Engineer: A tryptophan on a helix stands out at this site, alongside a loop phenylalanine and a short strand. The target is a peptidoglycan-binding protein from an Acidobacteriota bacterium.

Target sequence: MTDQDLKNKYQPVADFMSHNGFQIQHFHVQDGKAVLSAVAPTEYLKARAWDEIKKIDSSFSDLQHDISLGSGAMYVVKSGDNLSNISKAFYGNPNQYPKIAQANNIANPDKIQVGQQLKIPAA

Starting minibinder, 84 residues: MDLYEAMKRVVSSEERRRRFEAILRRRMARASRAIRDALIILRNAYRYEADGGPLTREMAEAIKKKMGEEGYRAAMEVLEEALR

Predicted structure:
């Protein structure tokens, strides 16, 4: 397997991370292994990254993987968002939206606006 | 005791996790290329299980095969030392 083949093999994991608020630190090939390191915004998403890797190779044999937990993320509100669906995306649980509301001093969860920046706590 | 059982025991205890991580770093630093590759697989499996897994017996068998005989023995030495 060429270096480009190996990078293409794990590109879906890198794409998942980019779309879900990770900070990718390294994504390259070294010594016949994909090197992928990143900072996850939440424990839930850290675990979800492993699900994406397992779909590719459940023996973890050609990957050097290091995901750490960061201090959360900054999220920009998009059309159609509410705090519940944002909470589900970051924590796997829509009922954890009060953490987001409290971290951002939001008294009325129904009044978030497109373009608003939200601090997403890691835990 | 096999990789599956040893991994479950190591990950179930915070003290054993810390010992495992220290032992793994030490052994990886001195390993041949072939042994280092097996220990990288071991580290991936440990991180997966520590992050909730769950590691299954089927996964552990596939991992054993990928490590090869000497790699698996080296991996088991790390786990067994952490369990002491």
């Amino acid at each position: 397997m060429t270096d480009q083949d190996l990078k293409n093999k794990y590109q879906p994991v890198a794409d998942f991370m980019s779309h879900n608020g990770f900070q990718i630190q390294h994504f390259h090939v070294q010594d016949g292994k994909a090197v992928l390191s990143a900072v996850a915004p939440t424990e839930y998403l850290k675990a979800r990254a492993w699900d994406e890797i397992k779909k590719i190779d459940s023996s973890f044999s050609d990957l050097q993987h290091d995901i750490s937990l960061g201090s959360g993320a900054m999220y920009v509100v998009k059309s159609g968002d509410n705090l519940s669906n944002i909470s589900k995306a970051f924590y796997g649980n829509p009922n954890q939206y009060p953490k987001i509301a409290q971290a951002n001093n939001i008294a009325n969860p129904d009044k978030i606006q497109v373009g608003q920046q939200l601090k997403i706590p890691a835990a | 005791m096999d990789l599956y059982e040893a991994m479950k025991r190591v990950v179930s205890s915070e003290e054993r996790r810390r010992r495992f991580e220290a032992i793994l770093r030490r052994r990886m630093a001195r390993a041949s290329r072939a042994i280092r590759d097996a220990l990288i697989i071991l580290r991936n499996a440990y991180r997966y299980e520590a992050d909730g897994g769950p590691l299954t017996r089927e996964m552990a068998e596939a991992i054993k095969k990928k490590m090869g005989e000497e790699g698996y023995r080296a991996a088991m030495e790390v786990l067994e030392e952490a369990l002491r």

Analyst: Every structure and binding effect here is computed rather than measured. Each round alters the working design, the best binder so far, and is judged against it.

Engineer: Round one is D37E, on binder helix 3, where D37 rests against target K33. Would it bind less well than the start?

Analyst: Yes, far less well by prediction. No reliable binding pose emerges. The charge is unchanged, so the extra length may be responsible.

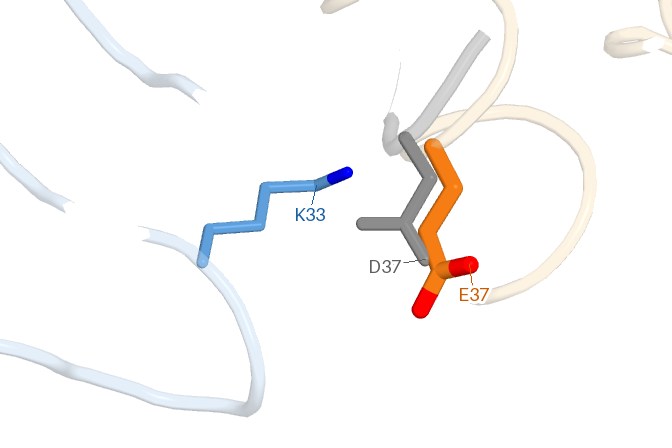
D37E beside target K33, with the old side chain gray, the new one orange and target residues blue. Throughout, dashed lines are the polar contacts of just the one model drawn; the discussion ignores those that don't recur across predictions.

Engineer: On the same helix, R43 only grazes target Q64. Does R43F leave binding intact?

Analyst: No, predicted binding suffers badly. F43 finds no steady partner, and binder R47 loses its hydrogen bond to the target's H65 backbone, although binder N44 gains contact with H65. This polar strand may offer a phenyl ring little.

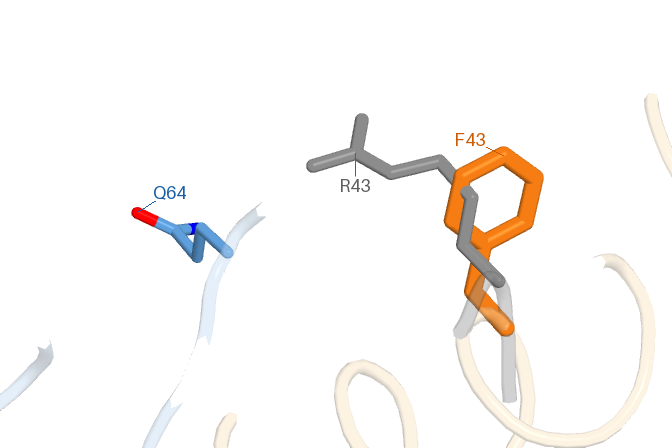
R43F with target Q64.

Engineer: Binder Y48 lies against target W50, K54 and F60, hydrogen-bonding to K54. How does Y48W stack up?

Analyst: Far behind in the predictions, with no convincing pose. The larger indole lacks tyrosine's hydroxyl and probably fits poorly among those residues.

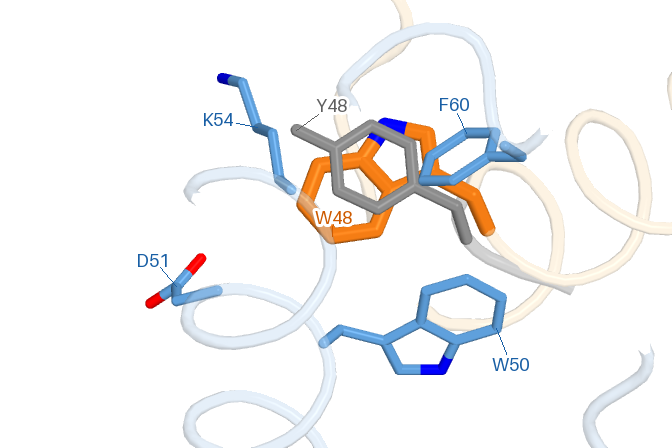
Y48W with target W50, D51, K54 and F60.

Engineer: Round four pairs N44S with R47Y. N44 touches target F60 and hydrogen-bonds to the backbone of F60 and L63; R47 touches target W50 and bonds to the H65 backbone. Would this bind less well?

Analyst: Yes, it is predicted to be much weaker, and its placement is uncertain. Serine may be too short for those bonds, but neither substitution is isolated. We keep the starting design.

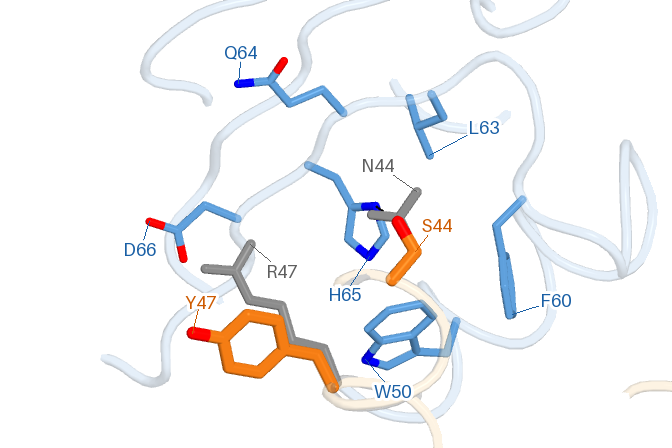
N44S and R47Y with target W50, F60, L63 and H65.

Engineer: Now R47Y comes with A62L, on helix 4, where A62 just brushes target S59. Does binding survive?

Analyst: Yes, and predicted binding improves, so both enter the working design. Y47 lies against target W50, L62 meets S59, and binder R43 takes over the bond to the H65 backbone. Added packing may help, though neither substitution earns sole credit. N44S now looks the likelier culprit in round four.

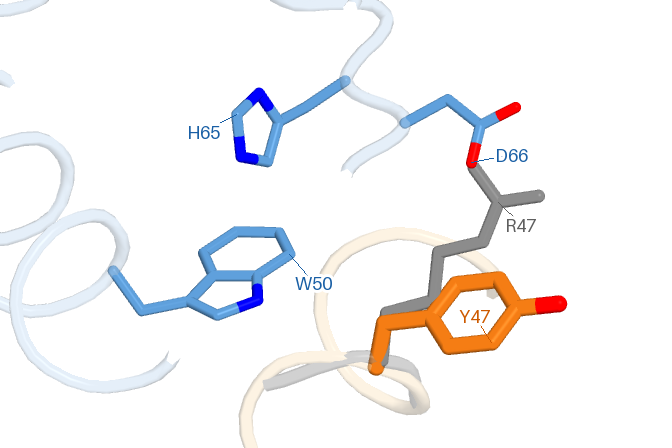
R47Y with target W50, H65 and D66.

Engineer: R25, on binder helix 2, has no lasting target contact. How does R25E compare?

Analyst: Roughly level in predicted binding, so R25 stays. E25 makes no steady contact either, which probably explains why reversing the charge matters little.

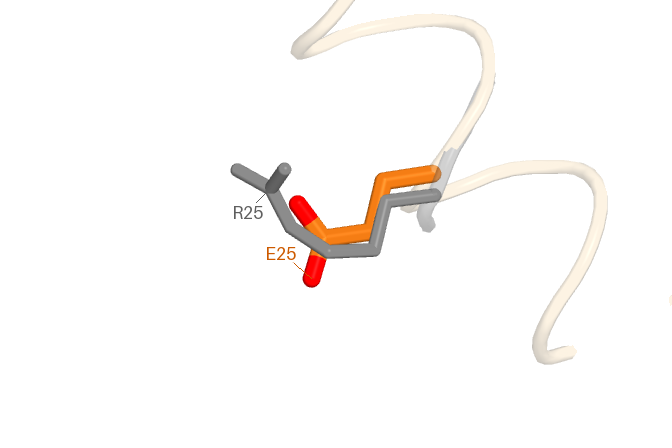
R25E, with no target residue near enough to draw.

Engineer: Binder I40 sits against target K33 and Q64. Would I40M bind less well?

Analyst: No, about as well, as modelled. Methionine touches the same residues and apparently adds nothing, so I40 stays.

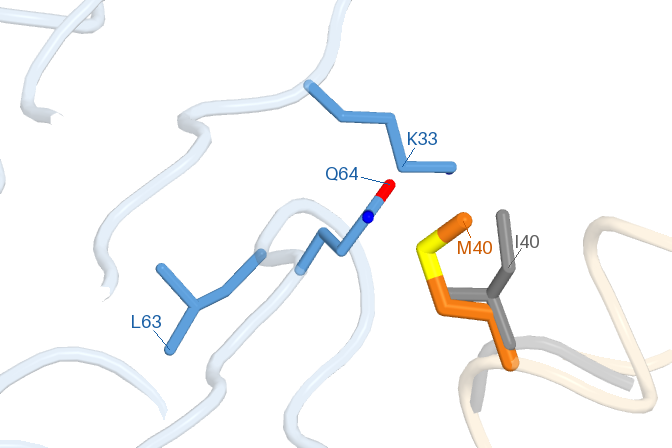
I40M with target K33, L63 and Q64.

Engineer: Binder N44 now touches target W50 as well as F60, and keeps its backbone bonds. Does N44M leave binding intact?

Analyst: No, computed binding falls sharply. Methionine touches target W50, F60, L63, Q64 and H65 but cannot reproduce the amide's hydrogen bonds, and binder R43 loses its bond to H65. Wider packing seems a poor trade for pairing with the backbone.

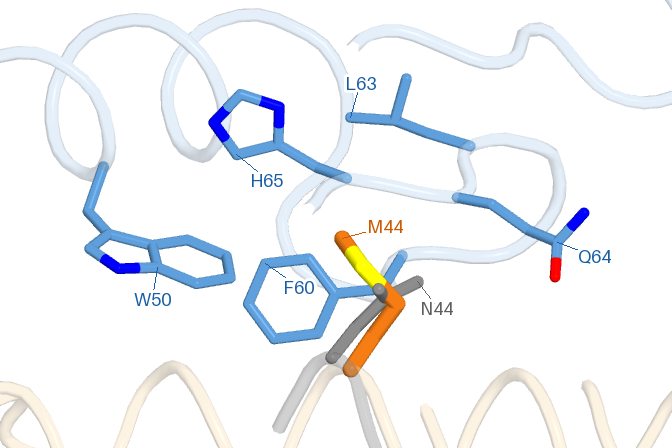
N44M with target W50, F60, L63, Q64 and H65.

Engineer: On binder helix 4, I63 contacts target S59. How does I63M stack up against the working design?

Analyst: Ahead in predicted binding, and it carries forward. M63 reaches target F60 as well as S59, perhaps because its unbranched chain extends farther. Binder D37 also gains a salt bridge to target K33, while binder Y48 stops packing against K54.

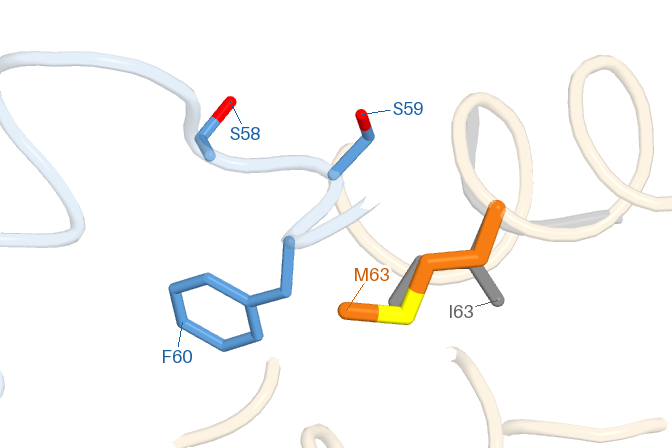
I63M with target S58, S59 and F60.

Engineer: Round ten combines R33D and K66E. R33 touches target D31 and bonds to its backbone, while K66 leans on target S61. Would the pair bind less well?

Analyst: Yes, the predicted loss is large, with no dependable pose. The new carboxylates may be repelled by target D31 and D62, but their effects cannot be separated.

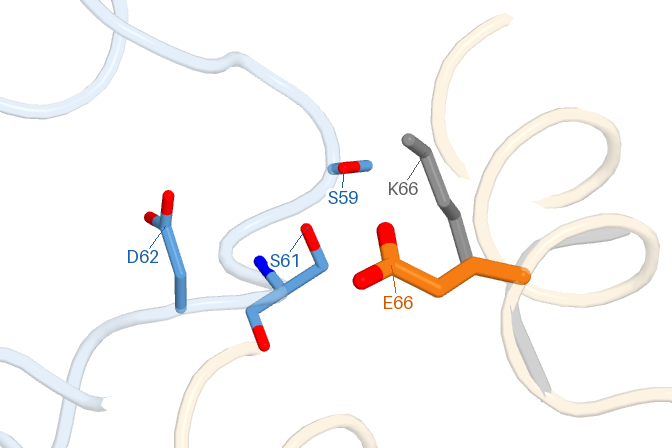
K66E laid onto the earlier design's pose, with target S59, S61 and D62.

Engineer: N44Q lengthens the amide side chain that bonds to the target's F60 and L63 backbone. Is binding preserved?

Analyst: No, it is heavily impaired in the prediction. Q44 bonds to target H65 instead, while binder R43 loses its H65 bond and binder D37 its salt bridge. The amide's reach seems to matter along with its chemistry.

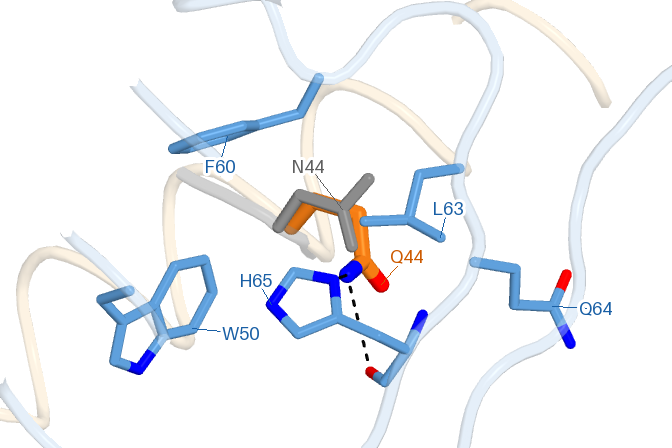
N44Q with target W50, F60, L63, Q64 and H65.

Engineer: In the current working design, I40 rests only on target K33. How does I40L compare?

Analyst: It comes out ahead in computed binding and is kept. L40 touches target K33 and Q64, and binder R43 gains a salt bridge to target D66. Methionine touches K33 and Q64 without benefit, so leucine's shape, or the new bridge, may be the difference.

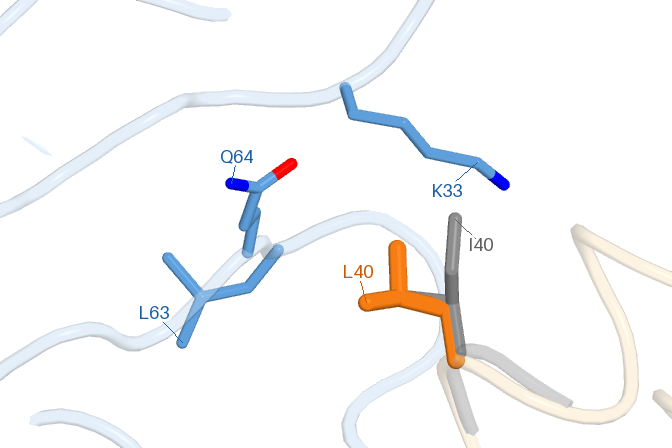
I40L with target K33, L63 and Q64.

Engineer: Binder K66 still lies against target S61. Would K66Y bind less well?

Analyst: Yes, it is predicted to be weaker. Y66 touches target S59 and S61, and binder Y48 regains K54, but binder D37 no longer packs against K33. These contacts do not clearly explain the drop.

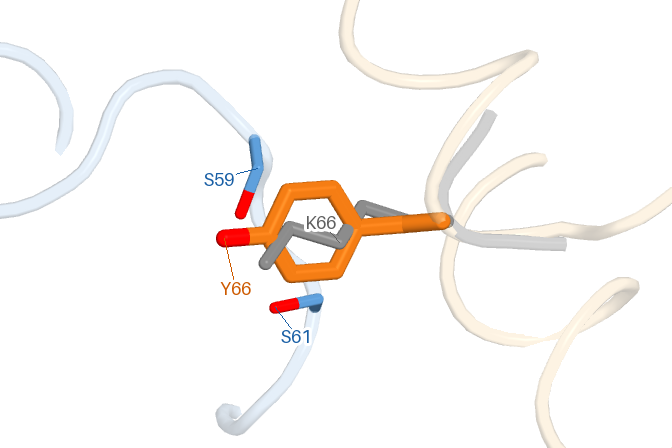
K66Y with target S59 and S61.

Engineer: M59, on binder helix 4, nestles against target K54, S58 and F60. Does M59L leave binding intact?

Analyst: No, modelled binding is far poorer. Leucine only skims target S58, S59 and F60, suggesting it lacks the reach. Binder M63 also loses target S59, binder K66 shifts from S61 to S59, and the R43 salt bridge disappears.

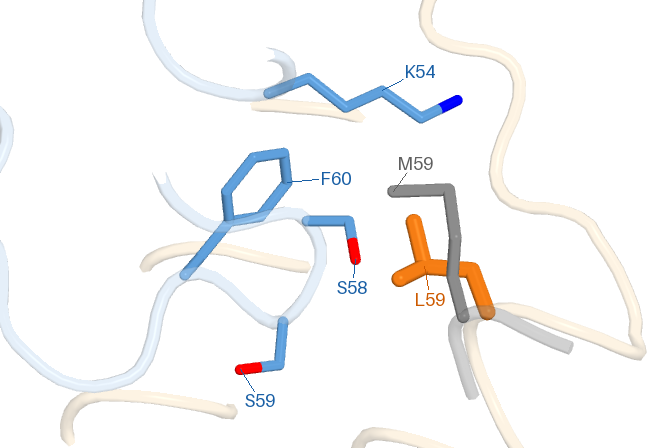
M59L with target K54, S58, S59 and F60.

Engineer: R33A and N44L replace the side chains bonding to the target backbone at D31 and at F60 and L63. How does that variant stack up?

Analyst: Far behind by prediction, with no trustworthy pose. Neither new side chain can hydrogen-bond, a plausible cause, though the blame cannot be divided.

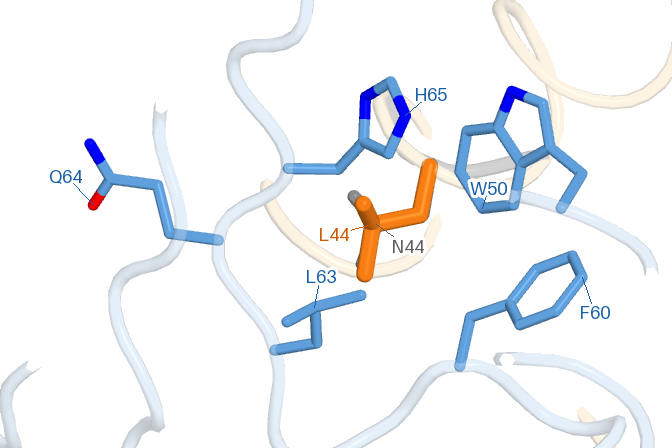
N44L laid onto the earlier design's pose, with target W50, F60 and L63.

Engineer: Binder D51 forms a salt bridge with target K46, and touches and hydrogen-bonds to W50. Would D51N bind less well?

Analyst: Yes, expected binding is much weaker. N51 touches both residues but makes neither bond, and binder R43 loses its salt bridge too. The negative charge probably matters here.

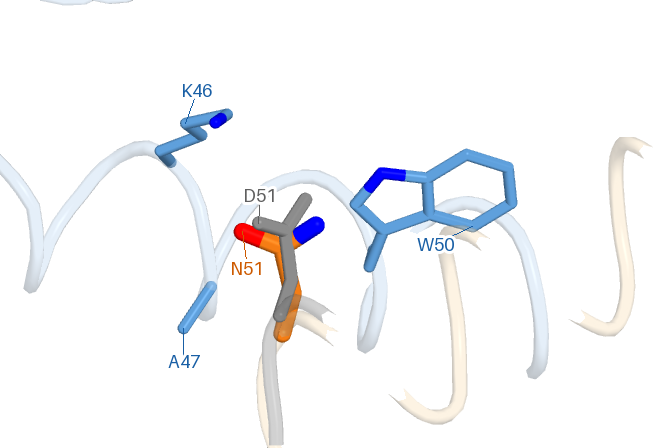
D51N with target K46, A47 and W50.

Engineer: Which design is best overall?

Analyst: The one carrying I40L, R47Y, A62L and I63M. It is predicted to bind far better than the start, with a confidently modelled interface.

Final sequence: MDLYEAMKRVVSSEERRRRFEAILRRRMARASRAIRDALLILRNAYYYEADGGPLTREMAELMKKKMGEEGYRAAMEVLEEALR

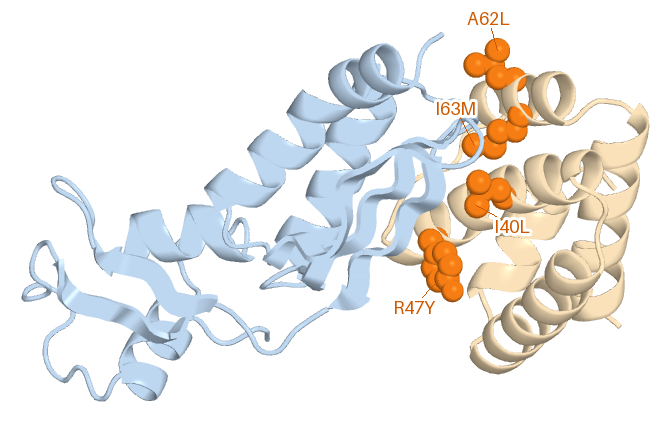
The final complex, target pale blue and binder pale orange, with side chains that differ from the start as orange spheres.

Engineer: What does this target want from a binder?

Analyst: On binder helix 3, the predictions favor asparagine at 44 for the target's F60 and L63 backbone, tyrosine at 48 against W50 and F60, and aspartate at 51 for K46 and W50. Leucine suits position 40, while binder R33, D37 and R43 pair with target D31, K33, and H65 and D66, respectively.

On helix 4, they favor long, flexible methionines at 59 and 63, reaching target F60. Binder Y47 and L62 are supported only as a pair, and Y47 has no steady contact in the final model.

They argue against resizing the amide at binder 44 or making it nonpolar, lengthening 37, enlarging 48, neutralizing 51, shortening 59, placing aromatics at 43 or 66, and making 33 and 66 acidic together.